# A nanobody against bacterial small ribosomal subunit protein bS6

The target, bS6: MNRKYDVVSILRPSLDESAIDVIHKEISEVIKSNDGEITEQGVWQKRKFAYQVEGLKEGIYTITTFEGPSNIPSEIDRVLKISDDVIRHKVLKVES

The starting nanobody, numbered sequentially rather than by an antibody scheme: EVQLVESGGGLVQAGGSLRLSCVASGIIADLDFMAWYRQPPGNERDWVATIYGDYIRYADSVKGRFTVSRDNAKNTLYLQMNSLEPEDTATYYCWDFATDIWGQGTLVTVSS

Backbone model:
Amino acid sequence: MNRKYDVVSILRPSLDESAIDVIHKEISEVIKSNDGEITEQGVWQKRKFAYQVEGLKEGIYTITTFEGPSNIPSEIDRVLKISDDVIRHKVLKVES
Amino acid sequence: EVQLVESGGGLVQAGGSLRLSCVASGIIADLDFMAWYRQPPGNERDWVATIYGDYIRYADSVKGRFTVSRDNAKNTLYLQMNSLEPEDTATYYCWDFATDIWGQGTLVTVSS
């Protein structure tokens, strides 16, 4: 059964565009190889300001919106949790 | 201590309005990525809306009726709920992505 998801990530702020593209490609390959379809992908905040920050200084926030089978979230979790460039990620189930 | 505290819930008749508040305290850095969820009685927690950067996304069931906003000076996320229906009855929770912390919830009961 297909469901709608957002995968959101905080990436290290030192990444350039090509490094970000590698991460986006890793996400898209997991989605496409598991019969998913991406509806939106990109960086939504290239900088964050540092104020009142404890444990989180700054990062590059990215989002990929997709629809597909319910096994995709765990595959994304597996790929992203071992990446040195991804500080934090979350796969959010949205209404399908 | 890091906390999210929801408030503003209550009993309201169908067609009515409520505004929920989520006050963030402690080490929560900003309100750039937060969400509202709700848990109807006896059911699983359902996504309601997410705010991230300049984007706001709404569940189809609430689109056009609910509005998310924030006031960074008060460190508060809001959920304005209009045209409430009995199926909107639930405990509403806010969630912060950066800390992965949930609030304790505020109950909304919509009577017909």

All structures and effects on binding described here are computed predictions, not measurements.

## F97→L/D100→G

F97→L/D100→G, applied to this binder, yields a predicted affinity equivalent to that of the starting design, which remains the running best. In CDR3, F97 lies against the target's strand residues I10, Y61, R88, H89 and K90, whereas the smaller leucine reaches only V8 and I10. Position 100 grazes the target's R88 either way. The contacts do not explain why the reduced packing costs so little.

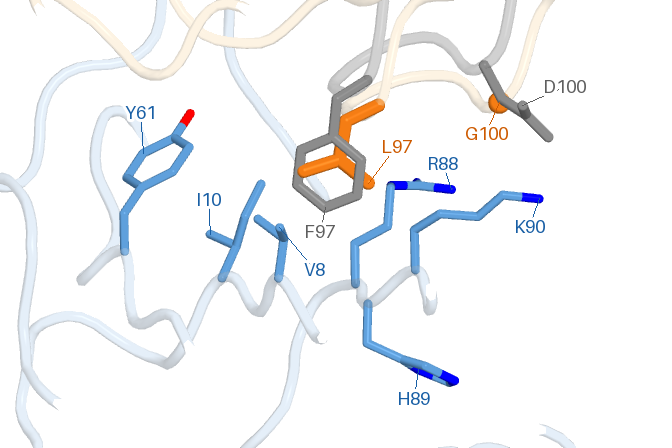
F97→L/D100→G near the target's V8, I10, Y61 and R88, with old side chains gray, new ones orange and target residues blue. In every panel, a dashed line is a polar contact in that particular model; a bond that most other predictions lack is treated as absent in the text.

## A29→V/Y52→L

The likely effect of A29→V/Y52→L is that binding gets neither stronger nor weaker, and neither mutation is kept. In CDR1, valine brushes the target's A50, where alanine had no steady contact. The pose shifts, and CDR2 position 52 trades the target's I63 for Y61 while staying against W44. Leucine appears to be a passable substitute on this nonpolar patch.

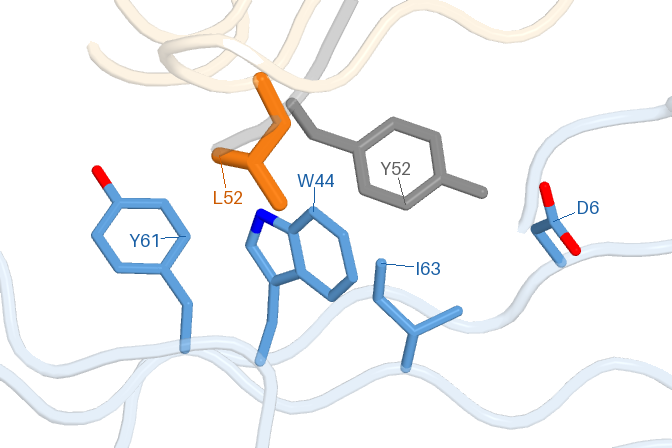
Y52→L with the target's W44, Y61 and I63.

## A98→L/T99→G

The complex formed by the target and the binder bearing A98→L/T99→G is likely tighter than with the running best. In CDR3, L98 retains alanine's backbone hydrogen bond to the target's R88 and adds packing against its loop residues F49, Y51 and V53. Where T99 only grazed the target's R88, G99 forms a backbone hydrogen bond to Y51, which the binder's V2 now also touches. Engaging this hydrophobic loop plausibly explains the gain, though the credit cannot be divided. Both mutations are carried forward.

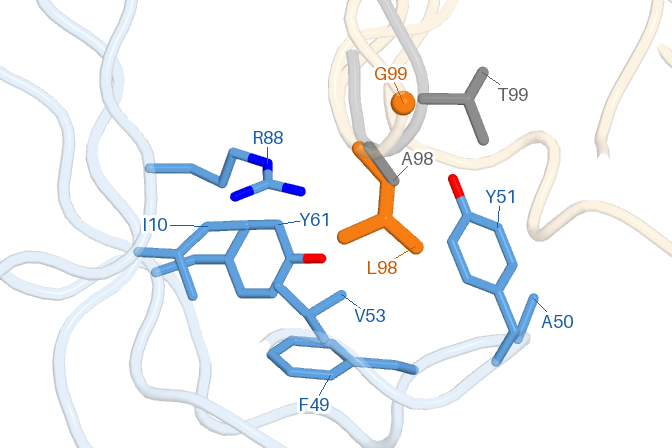
A98→L/T99→G with the target's F49, Y51, V53 and R88.

## D32→S/G53→A

D32→S/G53→A yields a binder predicted to match the running best, which stays in place. In CDR1, serine gives up aspartate's salt bridge and packing with the target's R47. In CDR2, A53 skims the target's W44 and Q45, adding little to glycine's slight contact. The salt bridge seems dispensable, perhaps because the binder's D30 also pairs with that arginine.

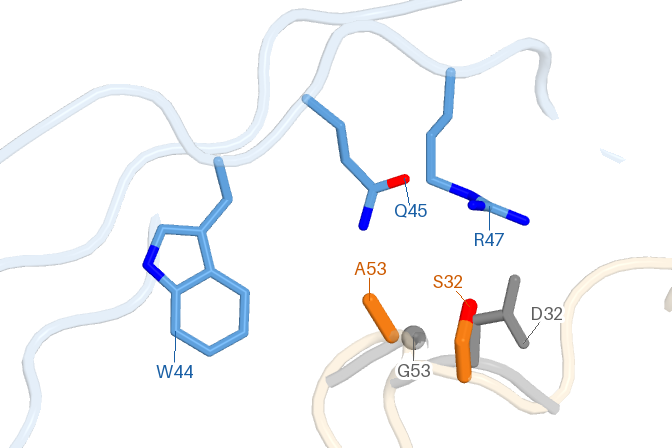
D32→S/G53→A beside the target's W44, Q45 and R47.

## R57→Y/L98→D

The likely effect of R57→Y/L98→D is that binding gets much weaker, and the candidate is dropped. No reliable pose emerges, so only the old contacts offer clues. Tyrosine cannot reproduce the salt bridge from R57, in CDR2, to the target's D6. Aspartate brings a charge to the place where L98 meets the target's F49, Y51 and V53. Either change could be costly.

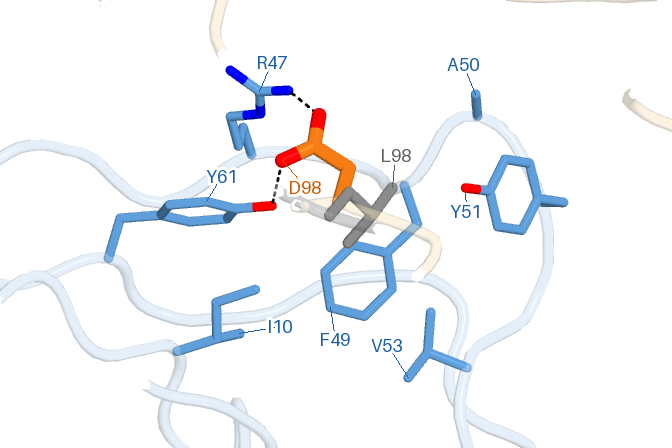
L98→D with the target's F49, Y51 and V53.

## Y52→R/Y58→N

With Y52→R/Y58→N, the complex is likely far looser than with the running best, and its geometry is uncertain. In the running best, Y52 hydrogen-bonds to the target's D6 and rests on V8 and I63, while its CDR2 neighbor Y58 has no consistent contact. Suspicion therefore falls on the arginine, whose charge may suit those aliphatic residues poorly despite the acid nearby.

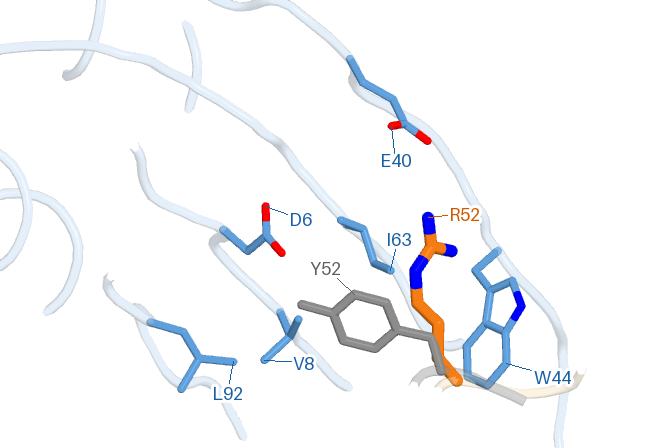
Y52→R near the target's D6, V8, W44 and I63.

## F97→E/L98→Y

F97→E/L98→Y, applied to the running best, yields a much looser predicted binder that cannot be placed with confidence. Glutamate substitutes a charge for a ring that covers the target's V8, S9, I10, Y61 and R88 through K90. Tyrosine may also be too bulky for leucine's place against the target's loop.

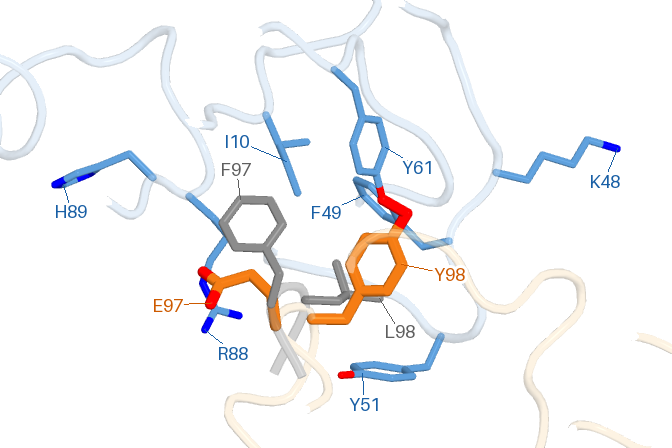
F97→E/L98→Y with the target's I10, F49, Y51, Y61 and R88.

## G53→L/F97→Y/L98→E/G99→T

The predicted effect of G53→L/F97→Y/L98→E/G99→T is that binding gets weaker, again without a dependable pose. The candidate adds bulk beside the target's W44, a hydroxyl to the closely packed ring at binder position 97, and a charge at 98. It also restores threonine where glycine's backbone bonds to the target's Y51. No single cause can be picked out, and none of the mutations is kept.

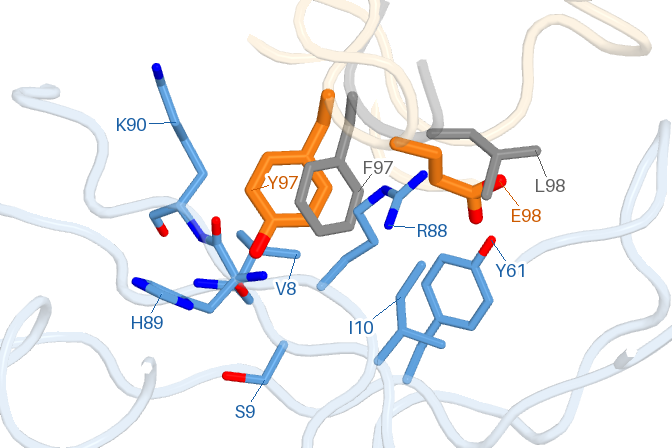
F97→Y/L98→E, laid onto the earlier design's pose, with the target's V8, I10, Y61 and R88.

## Y52→V/L98→D

The complex bearing Y52→V/L98→D is likely looser than with the running best. D98 keeps the backbone hydrogen bond to the target's R88 but loses all of leucine's packing on F49, Y51 and V53. V52 sits against the target's W44 and Y61, without tyrosine's hydrogen bond to D6. Both candidates carrying D98 fall behind, which suggests that the backbone bond cannot make up for a mismatched side chain.

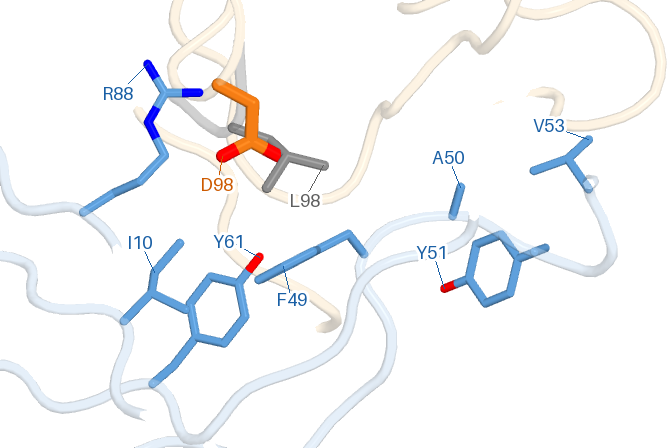
L98→D with the target's F49, Y51, V53 and R88.

## Y52→K/L98→W

Y52→K/L98→W yields a binder expected to hold the target far more loosely, with no trustworthy pose. Lysine, like arginine before it, puts a positive charge where Y52 meets the target's V8 and I63. Tryptophan may overfill leucine's space beside the target's F49 and V53, so greater hydrophobic bulk need not help.

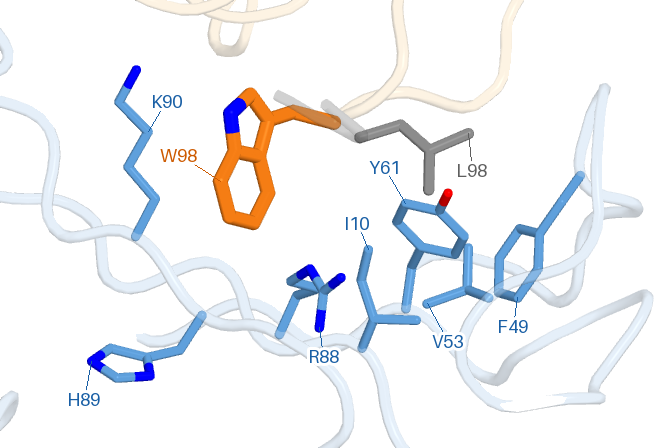
L98→W among the target's I10, F49, V53 and Y61.

## D30→P/D32→G/R57→K/L98→A

The likely effect of D30→P/D32→G/R57→K/L98→A is that binding gets stronger, and all four mutations pass into the running best. The pose shifts. CDR1 surrenders both salt bridges to the target's R47, which P30 now engages through a backbone hydrogen bond. The binder's I28 gains a backbone-to-backbone hydrogen bond with the target's A50, and L31 settles against that same residue.

Elsewhere, contact thins. K57 only grazes the target's D6, and A98 keeps F49 and the bond to R88 but no longer reaches Y51 or V53. A better fit of CDR1 along the target's loop may outweigh these losses, although no mutation is tested alone.

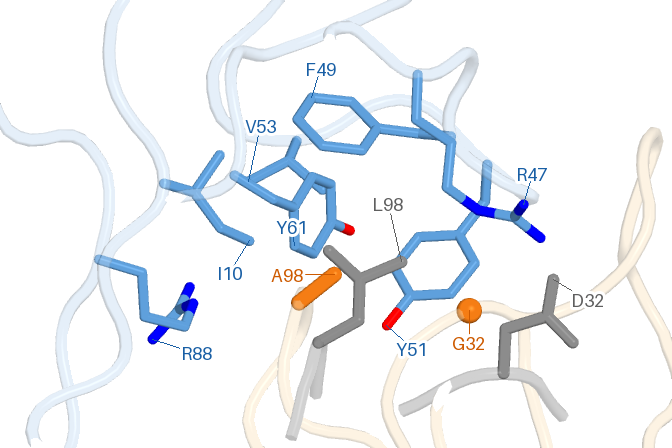
L98→A/D32→G with the target's R47, F49, Y51 and V53.

## A29→G/K57→L/Y58→K/D96→E

With A29→G/K57→L/Y58→K/D96→E, the complex is likely looser than with the running best. G29 loses alanine's light contacts with the target's K48 and F49, L57 offers no charge to D6, and K58 only brushes E95. In CDR3, E96 preserves aspartate's hydrogen bond and packing with the target's Y51. These direct changes are small, so the cause may lie in the binder's F33 and Y55 both slipping off the target's W44.

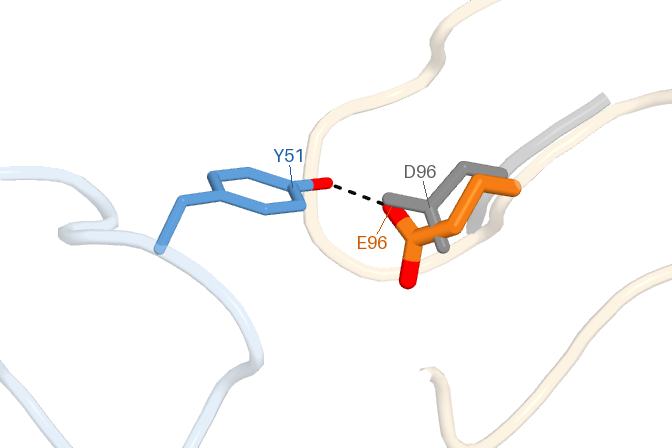
D96→E beside the target's Y51.

## G32→P/Y52→H/F97→L/A98→G

G32→P/Y52→H/F97→L/A98→G yields a much looser predicted binder. L97 still touches the target's V8, I10 and Y61 but loses S9 and R88 through K90, while G98 has no side chain to offer F49. H52 hydrogen-bonds to the target's W44 but abandons tyrosine's contacts with Q45, R47 and Y61, and P32 makes only glancing contacts. Since F97→L was tolerated earlier, the damage probably reflects the other mutations, accumulated losses or the changed pose.

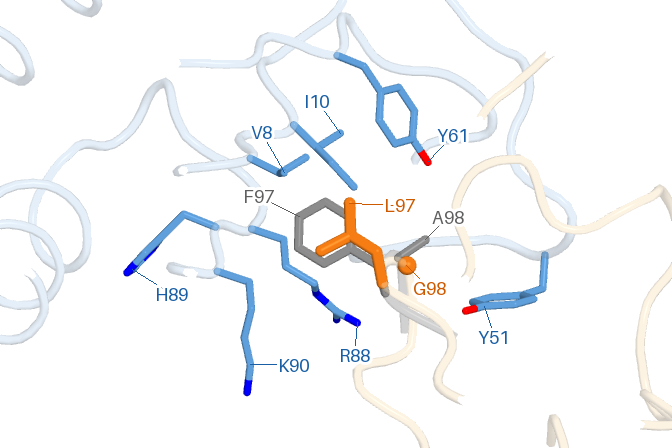
F97→L/A98→G with the target's V8, I10, Y61 and R88.

## F33→L/D96→P/F97→M/D100→L

The expected effect of F33→L/D96→P/F97→M/D100→L is that binding gets far weaker, with no settled pose. Two rings disappear from the target's strands: that of F97, and that of F33 in CDR1, which contacts the target's V8, W44 and L92. Proline removes the side chain that hydrogen-bonds to the target's Y51 and may distort CDR3. D100, with its marginal contact, seems the least of the losses.

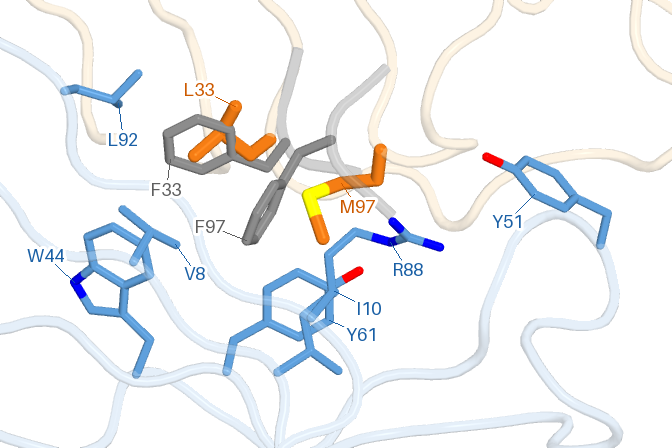
F97→M/F33→L, laid onto the earlier design's pose, with the target's V8, I10, W44 and L92.

## G26→Q/I27→L/I28→V/G99→R

The complex bearing G26→Q/I27→L/I28→V/G99→R is likely much looser than with the running best. The pose shifts, and none of the new residues holds a steady contact. CDR1 loses its packing and backbone bond with the target's A50, and position 99 loses its bond to Y51. A new salt bridge from the binder's D100 to the target's R88 apparently cannot compensate for releasing this loop.

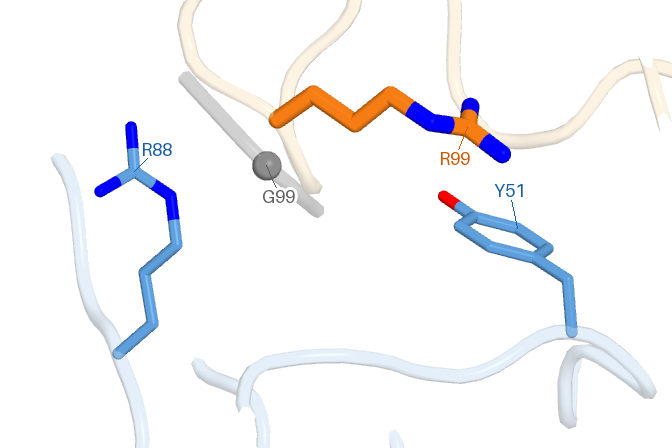
G99→R with the target's Y51 and R88.

## L31→V/G99→I

L31→V/G99→I yields a binder predicted to be looser than the running best. V31 loses leucine's packing on the target's A50 and its backbone bond to R47. I99 leans on the target's Y51 instead of hydrogen-bonding to it. The bonds from the binder's I28 to the target's A50 and from its D96 to Y51 also vanish, suggesting that added nonpolar contact is a poor exchange for this network.

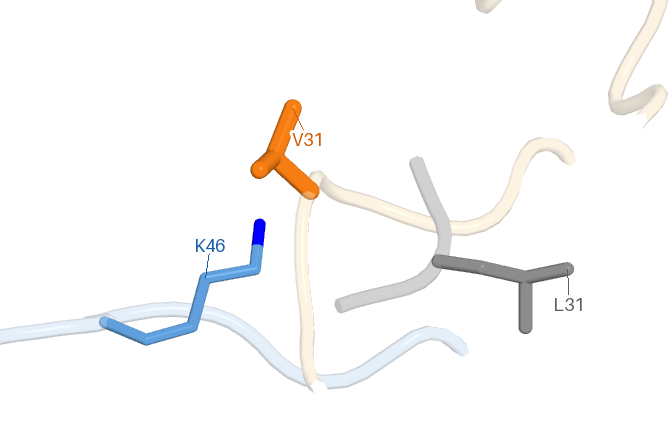
L31→V near the target's K46, with the old binder laid onto the new pose.

## Y52→F/A98→L

The likely effect of Y52→F/A98→L is that binding gets stronger, and this candidate becomes the running best. Without the hydroxyl, F52 packs against the target's Q45 instead of hydrogen-bonding to it, and stays on W44, R47 and Y61. L98 recovers the target's Y51 and V53 while keeping F49 and the backbone bond to R88. A98→L now features in two improvements, which points to the value of filling this site, although F52 may share the credit.

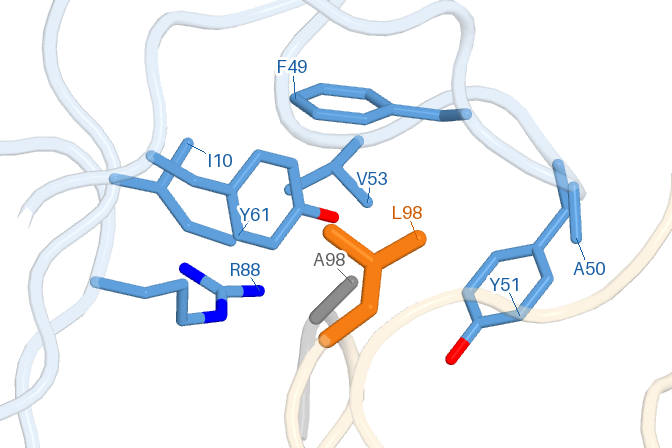
A98→L with the target's F49, Y51, V53 and R88.

## Y55→H/K57→F/F97→Y/G99→P

With Y55→H/K57→F/F97→Y/G99→P, the complex is likely far looser than with the running best. In CDR2, the target's D6 loses both a hydrogen bond from Y55 and the salt bridge that K57 makes in the running best. H55 bonds to the target's W44 instead, and F57 lies on D6, V8 and L92. In the shifted pose, Y97 makes a backbone bond to the target's R88 but loses phenylalanine's broad packing. P99, lacking an amide hydrogen, touches the target's Y51 without bonding to it. Any of these losses could contribute.

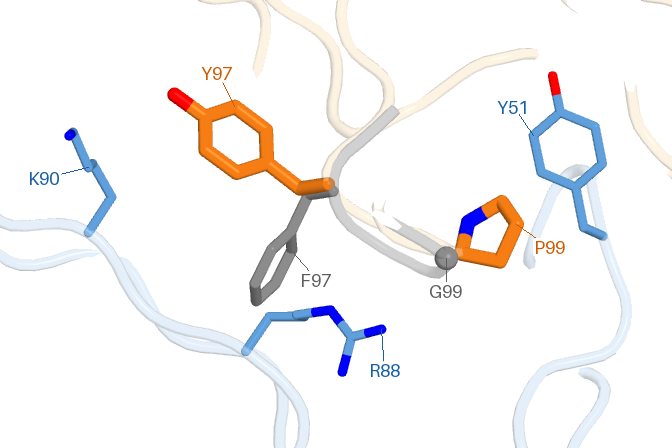
F97→Y/G99→P with the target's Y51, R88 and K90, the old binder laid onto the new pose.

## What bS6 asks of a binder

The best design overall is the Y52→F/A98→L candidate, which differs from the start by D30→P/D32→G/Y52→F/R57→K/A98→L/T99→G. It has a confidently modelled interface and is predicted to bind far more tightly than the starting nanobody.

Its sequence: EVQLVESGGGLVQAGGSLRLSCVASGIIAPLGFMAWYRQPPGNERDWVATIFGDYIKYADSVKGRFTVSRDNAKNTLYLQMNSLEPEDTATYYCWDFLGDIWGQGTLVTVSS

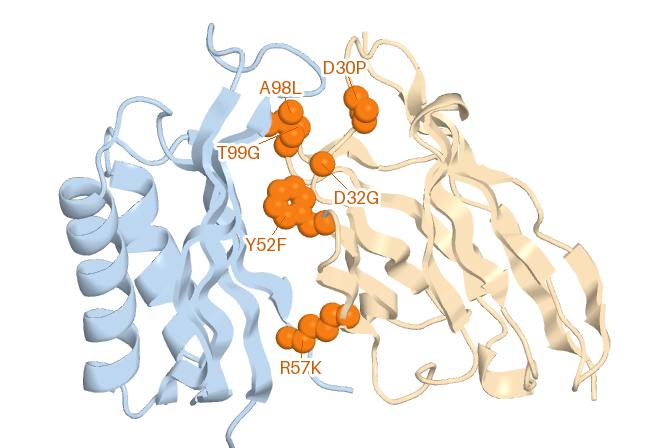
The whole final complex, with the target pale blue, the binder pale orange and side chains that differ from the start as orange spheres.

The predictions favor a binder that covers the target's strands with aromatic rings while gripping the loop from F49 to V53. On the strands, the binder's F97 spans the target's V8 through I10, Y61 and R88 through K90. Its F33 and W95 extend the cover to the target's L92, and its F52 and Y55 meet W44. Phenylalanine is preferred at binder positions 52 and 97, though leucine is tolerated at each in the starting context.

At the target's loop, the predictions favor leucine at binder position 98, with alanine workable, and glycine at 99. The binder's D96 and G99 hydrogen-bond to the target's Y51, while its I27, I28 and L31 hold A50. Backbone bonds from CDR1 seem to serve better here than salt bridges to the target's R47. The target's D6 is best met by lysine or arginine at binder position 57, together with Y55.

Because mutations come in groups, the warnings are inferences. The predictions disfavor charge at binder positions 52, 97 and 98, large rings at 98, bulky residues or proline at 99, uncharged residues at 57, and changes that pull CDR1 away from the target's A50.